# Varying a minibinder against a HicB family antitoxin

The target is a type II toxin-antitoxin system HicB family antitoxin from Aerococcus sanguinicola, possibly just one domain of it.

Target sequence: MKKLIYPCLIREEDNVYYAEFPDFESCFTDGETFDEAVANAKDLLEGILVVYAKQGKDFPVASRVHGSEEARMVLLEGNLD

The starting design is a 73-residue minibinder: NNPALAKIRSKRLDELASKLSDEQVKRAYQLVKKRYPDIPDLKTKKEIVEFFKKNYEYAVEFQKFLTIIRAMQ

Computed backbone of the complex, before any changes:
Amino acid sequence: MKKLIYPCLIREEDNVYYAEFPDFESCFTDGETFDEAVANAKDLLEGILVVYAKQGKDFPVASRVHGSEEARMVLLEGNLD
Amino acid sequence: NNPALAKIRSKRLDELASKLSDEQVKRAYQLVKKRYPDIPDLKTKKEIVEFFKKNYEYAVEFQKFLTIIRAMQ
């Protein structure tokens, strides 16, 4: 079982939580709560990783990103099995 | 019941769909419809995008599949 961990940047604006993965192009989602945005982000990440695995693509090396007052960083794990 | 969320998801749908072909958008729609069979039969990219803009509660799943399908390129 492969464990693939990527940083996810979450910011809140106007009571909407935005989640974005810097290691994947145009890879973002949202939620009405922090927890919902995290759940949606994990689901999205696992879908993207399945595509990479099926296409034989190299998984990106996770970026070292820092959270800020505007964007909290959360490490999210995607499992392929 | 969240106007800010509806506006953001509508903008995101336009941005994502503008980068994809009609076939790719239709494929994402079919994946959502498989999960939610009560979604109406829709034929065109325009109809599909407008539906999810008006029914923003389904938009997360649709946006997910748009993103996944774009990654397959």

The binder meets the target with two helices. Helix 1 lies over the target's strands, where it touches Val16, Tyr18, Phe28 and Asp30. Helix 4 follows a target helix from Asn40 to Gln55 and reaches a loop containing Glu25, Ser26 and Cys27.

All structures and effects on binding here are computed, and none has been tested experimentally. Each candidate is compared with the working design, the best so far. Replacements are always in the binder.

## Leu5→Phe + Arg9→His

In helix 1, Leu5 rests against the target's Val16 and Glu32, while Arg9 lies against its Asp30 and forms a salt bridge. This variant gives a predicted loss of affinity and is set aside.

Phe5 keeps Val16 and trades Glu32 for Tyr18, but His9 makes no lasting contact. Losing the charge pair is a plausible cause, though the two replacements cannot be separated here.

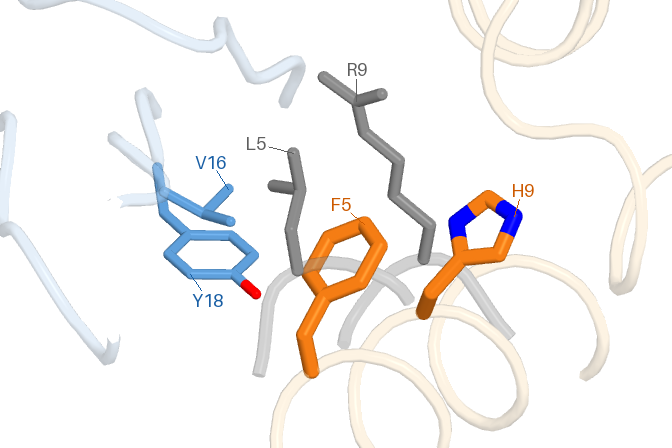
Leu5→Phe + Arg9→His near target Val16 and Tyr18, with the old binder laid onto the new pose, old side chains in gray, new ones in orange and target residues in blue. These views use one predicted model apiece and draw its polar contacts as dashes; some don't hold up in repeat predictions, and the text doesn't count them.

## Glu15→Ile

Glu15, in helix 1, has no consistent contact with the target. When isoleucine is introduced there, predicted binding is essentially unchanged, so glutamate stays.

Ile15 only grazes the target's Phe28, probably burying too little surface to matter.

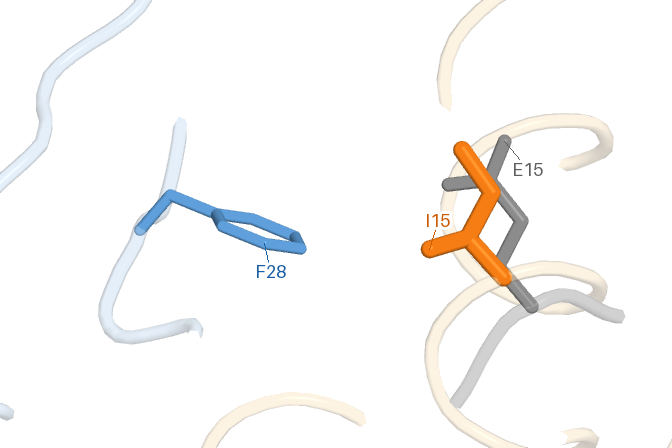
Glu15→Ile beside target Phe28.

## Leu16→Gln

Leu16, next along the helix, sits against the target's Phe28. After Leu16→Gln, the binder is expected to bind as before, and leucine is retained.

Gln16 lets go of the ring, while the binder's Arg12 gains a salt bridge to target Asp30. Either the leucine contributes little or the new charge pair compensates.

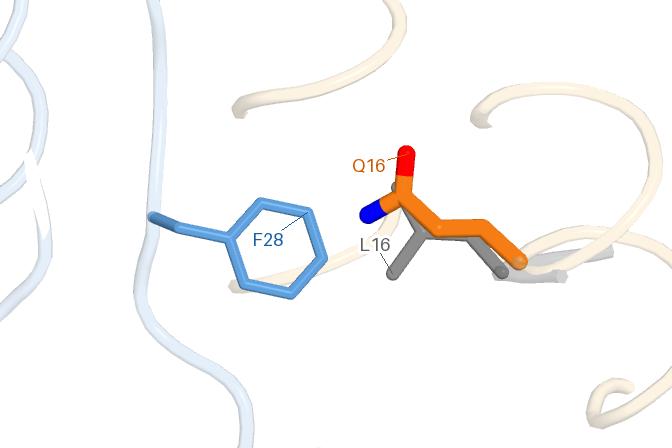
Leu16→Gln beside target Phe28.

## Lys64→Tyr

Lys64, in helix 4, lies along the target's Asp43 and Leu44 and forms a salt bridge with Asp43. The tyrosine replacement reduces predicted affinity and is dropped.

Tyr64 keeps only Leu44, and the binder's Val60 loses target Asn40. Lysine seems suited to this spot because its hydrocarbon stem can cover the leucine while its charged tip meets the aspartate.

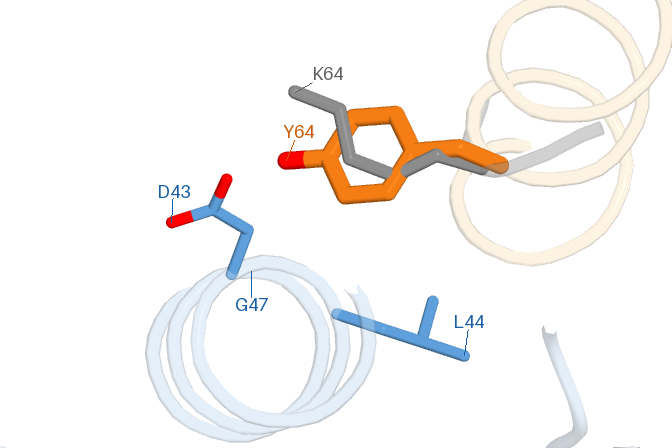
Lys64→Tyr with target Asp43, Leu44 and Gly47.

## Arg9→His + Glu61→Asn

Arg9 pairs with the target's Asp30, while Glu61 in helix 4 sits near a like charge, the target's Asp43. The predicted result is a loss of affinity, and neither replacement is kept.

His9 now hydrogen-bonds to Asp30, and Asn61 just brushes Asp43. Removing a repulsion would ordinarily help, so the likelier cost is exchanging arginine's salt bridge for a hydrogen bond from a mostly neutral side chain.

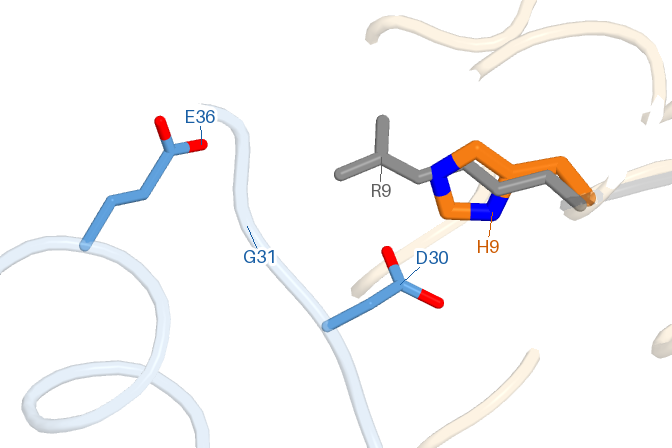
Arg9→His with target Asp30, Gly31 and Glu36.

## Ala6→Ile + Ile68→Leu

Ala6 in helix 1 makes no steady contact, whereas Ile68 in helix 4 nestles against the target's Gly47 and Ile48. With both replacements in the working design, modelled binding stays about the same, and they are not adopted.

Ile6 remains off the interface. Leu68 adds target Val51 to the existing contacts, and the binder's Ala71 reaches Ile48, but these extra contacts bring no evident benefit.

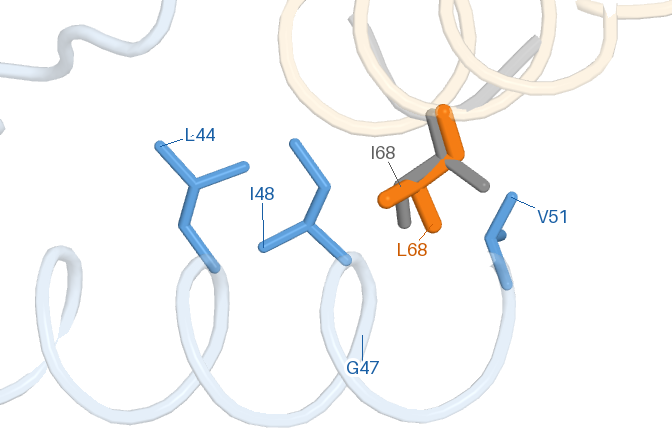
Ile68→Leu among target Leu44, Gly47, Ile48 and Val51.

## Thr67→Glu + Met72→Lys

In helix 4, Thr67 touches the target's Cys27 and Leu44. Met72 leans on target Val51 and has a backbone hydrogen bond to Gln55. After these replacements, the binder is expected to bind more loosely, so both are discarded.

Lys72 preserves methionine's contacts, but Glu67 loses Cys27. The binder's Leu16 and Ile68 also slip off Phe28 and Ile48, and its Arg70 loses a salt bridge to Glu25. A carboxylate in largely nonpolar surroundings may be responsible, although Glu67 is not tested alone.

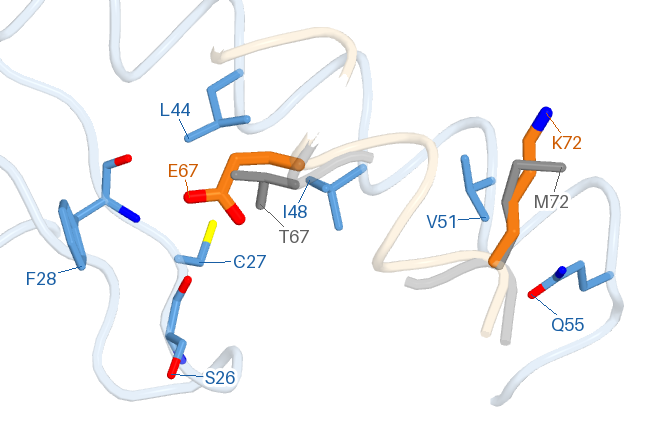
Thr67→Glu + Met72→Lys with target Cys27, Leu44, Val51, Gln55 and nearby residues.

## Arg9→Asn + Leu16→Tyr

Arg9 supplies the salt bridge to target Asp30, and Leu16 covers target Phe28. Replacing them together lowers predicted affinity, and the working design stands.

Tyr16 stays on Phe28 and adds a hydrogen bond to the backbone of target Ser26. Asn9 has no stable partner, and the binder's Arg12 and Tyr56 engage Asp30 instead. These stand-ins may not make up for Arg9.

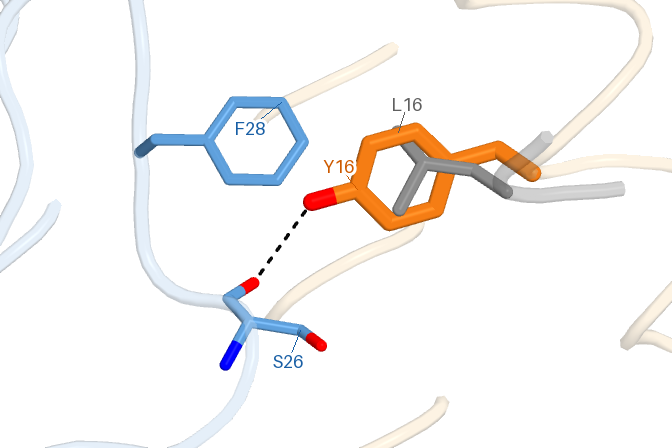
Leu16→Tyr beside target Ser26 and Phe28.

## Ile68→Leu

This candidate changes only Ile68, which contacts the target's Gly47 and Ile48. Predicted affinity comes out level, and isoleucine remains.

Leu68 again extends to Val51, while the binder's Lys64 loses some packing against Asp43. Glycine's lack of a side chain plausibly leaves room for either branched hydrophobic shape.

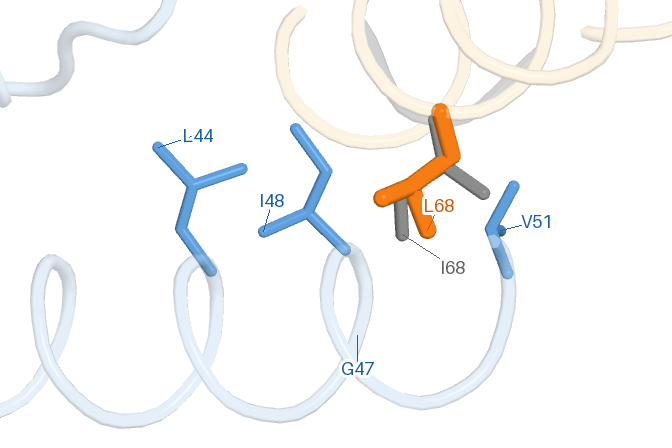
Ile68→Leu with target Leu44, Gly47, Ile48 and Val51.

## Arg70→Trp

Arg70, late in helix 4, forms a salt bridge with the target's Glu25 and a hydrogen bond with Ser26. When tryptophan takes its place, computed binding is essentially unchanged, so arginine stays.

Trp70 lies against Glu25 and makes neither polar interaction. This particular salt bridge seems dispensable, perhaps because water competes for it.

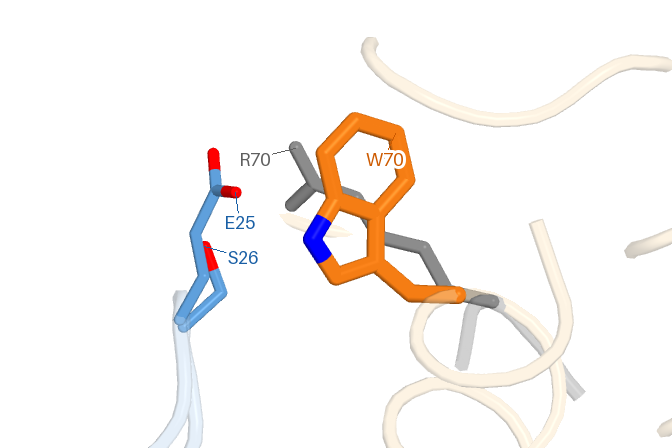
Arg70→Trp beside target Glu25 and Ser26.

## Arg9→Gly

Here Arg9, the partner of target Asp30, is changed alone. After Arg9→Gly, the binder is predicted to bind more loosely, and the candidate is dropped.

Gly9 makes no sustained contact, and a new hydrogen bond from the binder's Tyr56 to Asp30 does not rescue it. Glycine can also destabilize a helix, but the losses in candidates carrying histidine or asparagine suggest that the missing salt bridge is the common cause.

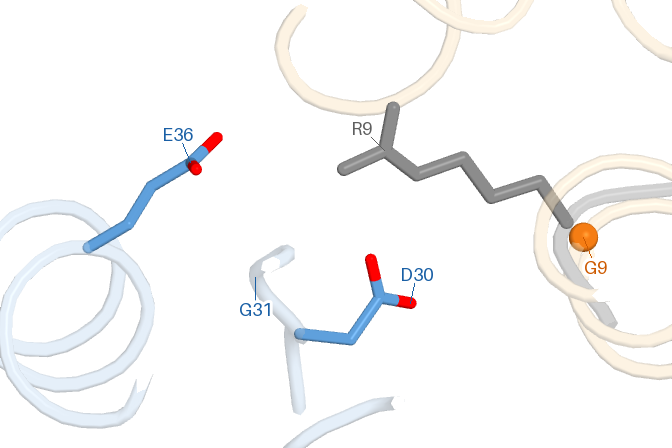
Arg9→Gly with target Asp30, Gly31 and Glu36.

## Leu16→Ile + Lys64→Asn

Leu16 contacts the target's Phe28, and Lys64 spans its Asp43 and Leu44. This pair of replacements sharply reduces predicted affinity and is rejected.

The modelled complex is too uncertain for its contacts to be read. Asparagine lacks lysine's reach and charge, and the earlier tyrosine result casts suspicion on position 64, but Ile16 may contribute too.

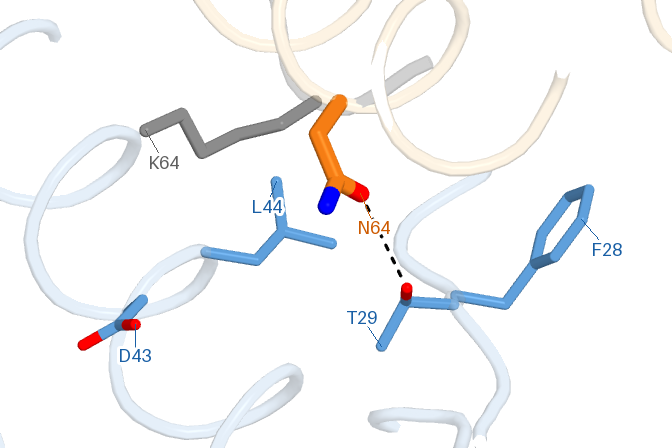
Lys64→Asn with target Phe28, Thr29, Asp43 and Leu44.

## Leu16→Phe

Leu16, the neighbor of target Phe28, now becomes aromatic itself. The variant is predicted to match the working design in affinity and is not carried forward.

Phe16 never settles against the ring, and the binder's Arg12 picks up target Tyr18 and Asp30. As with glutamine, losing the contact at position 16 appears tolerable.

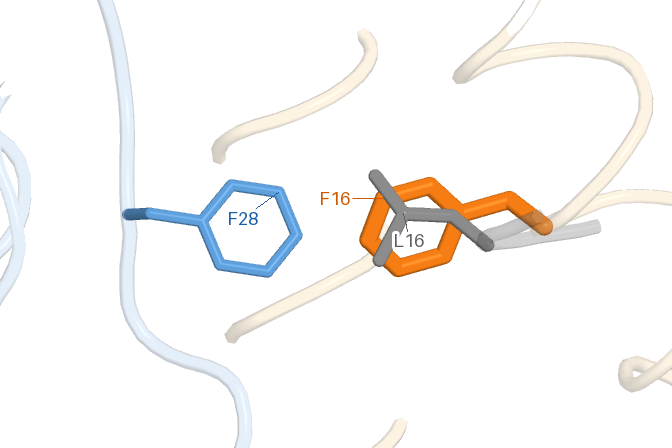
Leu16→Phe beside target Phe28.

## Arg12→His

Arg12, in helix 1, also lies against the target's Phe28. When histidine is introduced, predicted binding improves, and this candidate becomes the working design.

His12 keeps the Phe28 contact, and the binder's Glu15 now joins it, although Ile68 loses target Ile48. A compact ring may fit this aromatic surface better than a long, flexible, charged side chain.

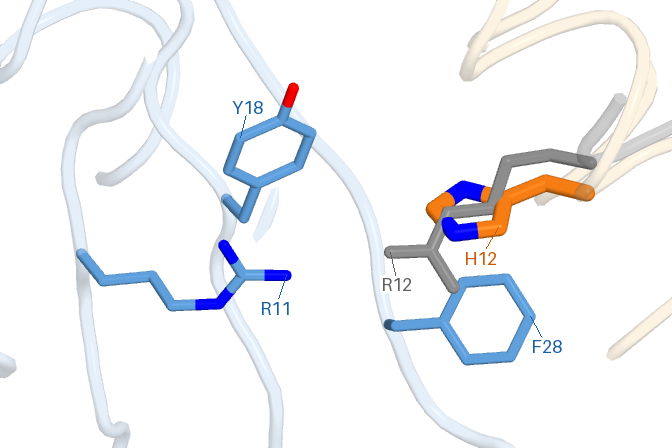
Arg12→His with target Arg11, Tyr18 and Phe28.

## Ile8→Leu + Leu66→Gln

Ile8 in helix 1 touches the target's Tyr18, while Leu66 in helix 4 has no regular target contact. After both replacements, the binder is expected to bind more tightly, and they join His12 in the working design.

Leu8 reaches Asp30 as well as Tyr18, and Gln66 stays off the interface. The binder's Arg70 exchanges its Glu25 salt bridge for hydrogen bonds to the backbone of Glu25 and Ser26. Leucine may cover the strands better, or glutamine may suit a position away from the target, and neither can be credited alone.

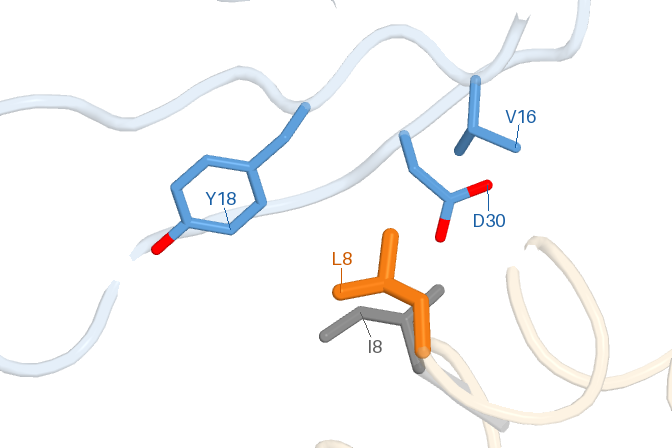
Ile8→Leu with target Val16, Tyr18 and Asp30.

## Asn2→Arg

Asn2, in the loop before helix 1, lightly brushes the target's Asn15, Val16 and Glu32. The arginine replacement reduces predicted affinity, so asparagine stays.

Arg2 finds no steady partner despite the nearby glutamate, while the binder's Arg70 regains its Glu25 salt bridge. These small contact changes do not clearly explain the loss.

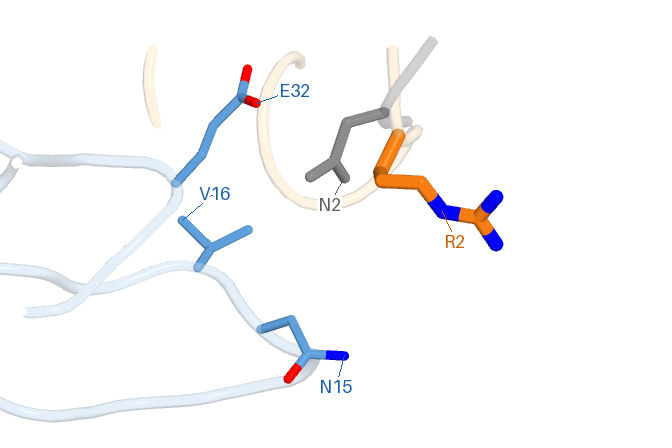
Asn2→Arg near target Asn15, Val16 and Glu32.

## Arg70→Leu

Arg70 now hydrogen-bonds to the backbone of the target's Glu25 and Ser26. With leucine there, predicted affinity holds level, and arginine is kept.

Leu70 only skims Ser26. Together with the tryptophan result, this suggests that polar bonds from this position add little.

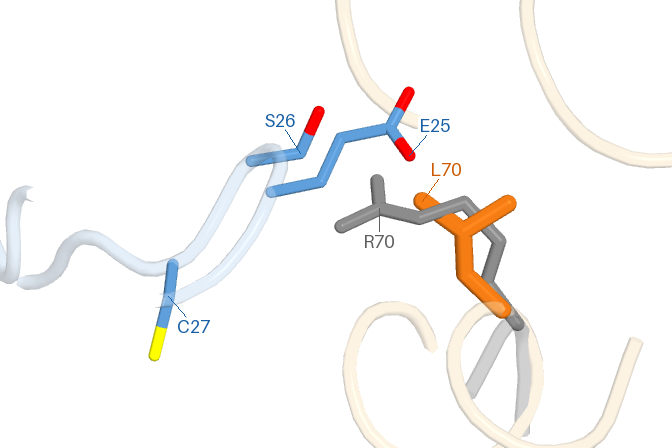
Arg70→Leu with target Glu25, Ser26 and Cys27.

## The final design

The best design carries Ile8→Leu + Arg12→His + Leu66→Gln. It has a confidently modelled interface and is predicted to bind far better than the start.

Final sequence: NNPALAKLRSKHLDELASKLSDEQVKRAYQLVKKRYPDIPDLKTKKEIVEFFKKNYEYAVEFQKFQTIIRAMQ

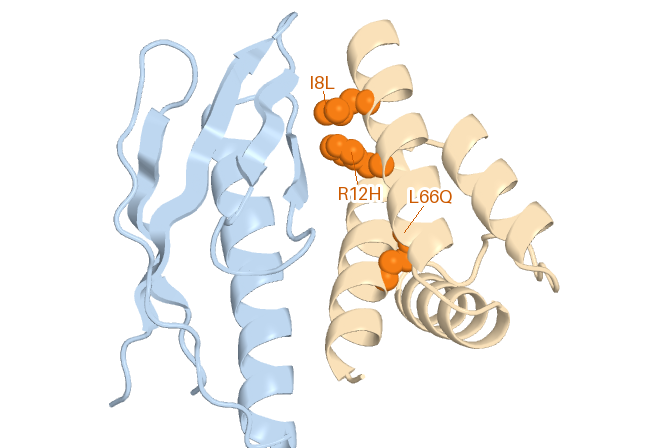
The final complex, with the target in pale blue, the binder in pale orange and the side chains that differ from the start as orange spheres.

## What this target wants

The predictions favor long, positively charged side chains at two binder positions: Arg9 for target Asp30, and Lys64 for target Asp43 and Leu44. Every candidate that replaces either fares worse.

Over the target's strands, they favor histidine at position 12, which in the final model touches both Tyr18 and Phe28. Leu5 and Leu8 cover the adjoining surface, though the evidence for Leu8 is shared with Gln66. Along the target's helix, the favored design uses uncharged side chains: Thr67 against Leu44 and Ile48, isoleucine or leucine at 68 over Gly47, and Ala71 and Met72 against Val51.

Binder positions 15, 16 and 70 look tolerant, with no predicted gain from the single replacements tried. The changes to avoid are removing the charge at 9 or 64, placing arginine at 2, and introducing glutamate at 67 together with lysine at 72.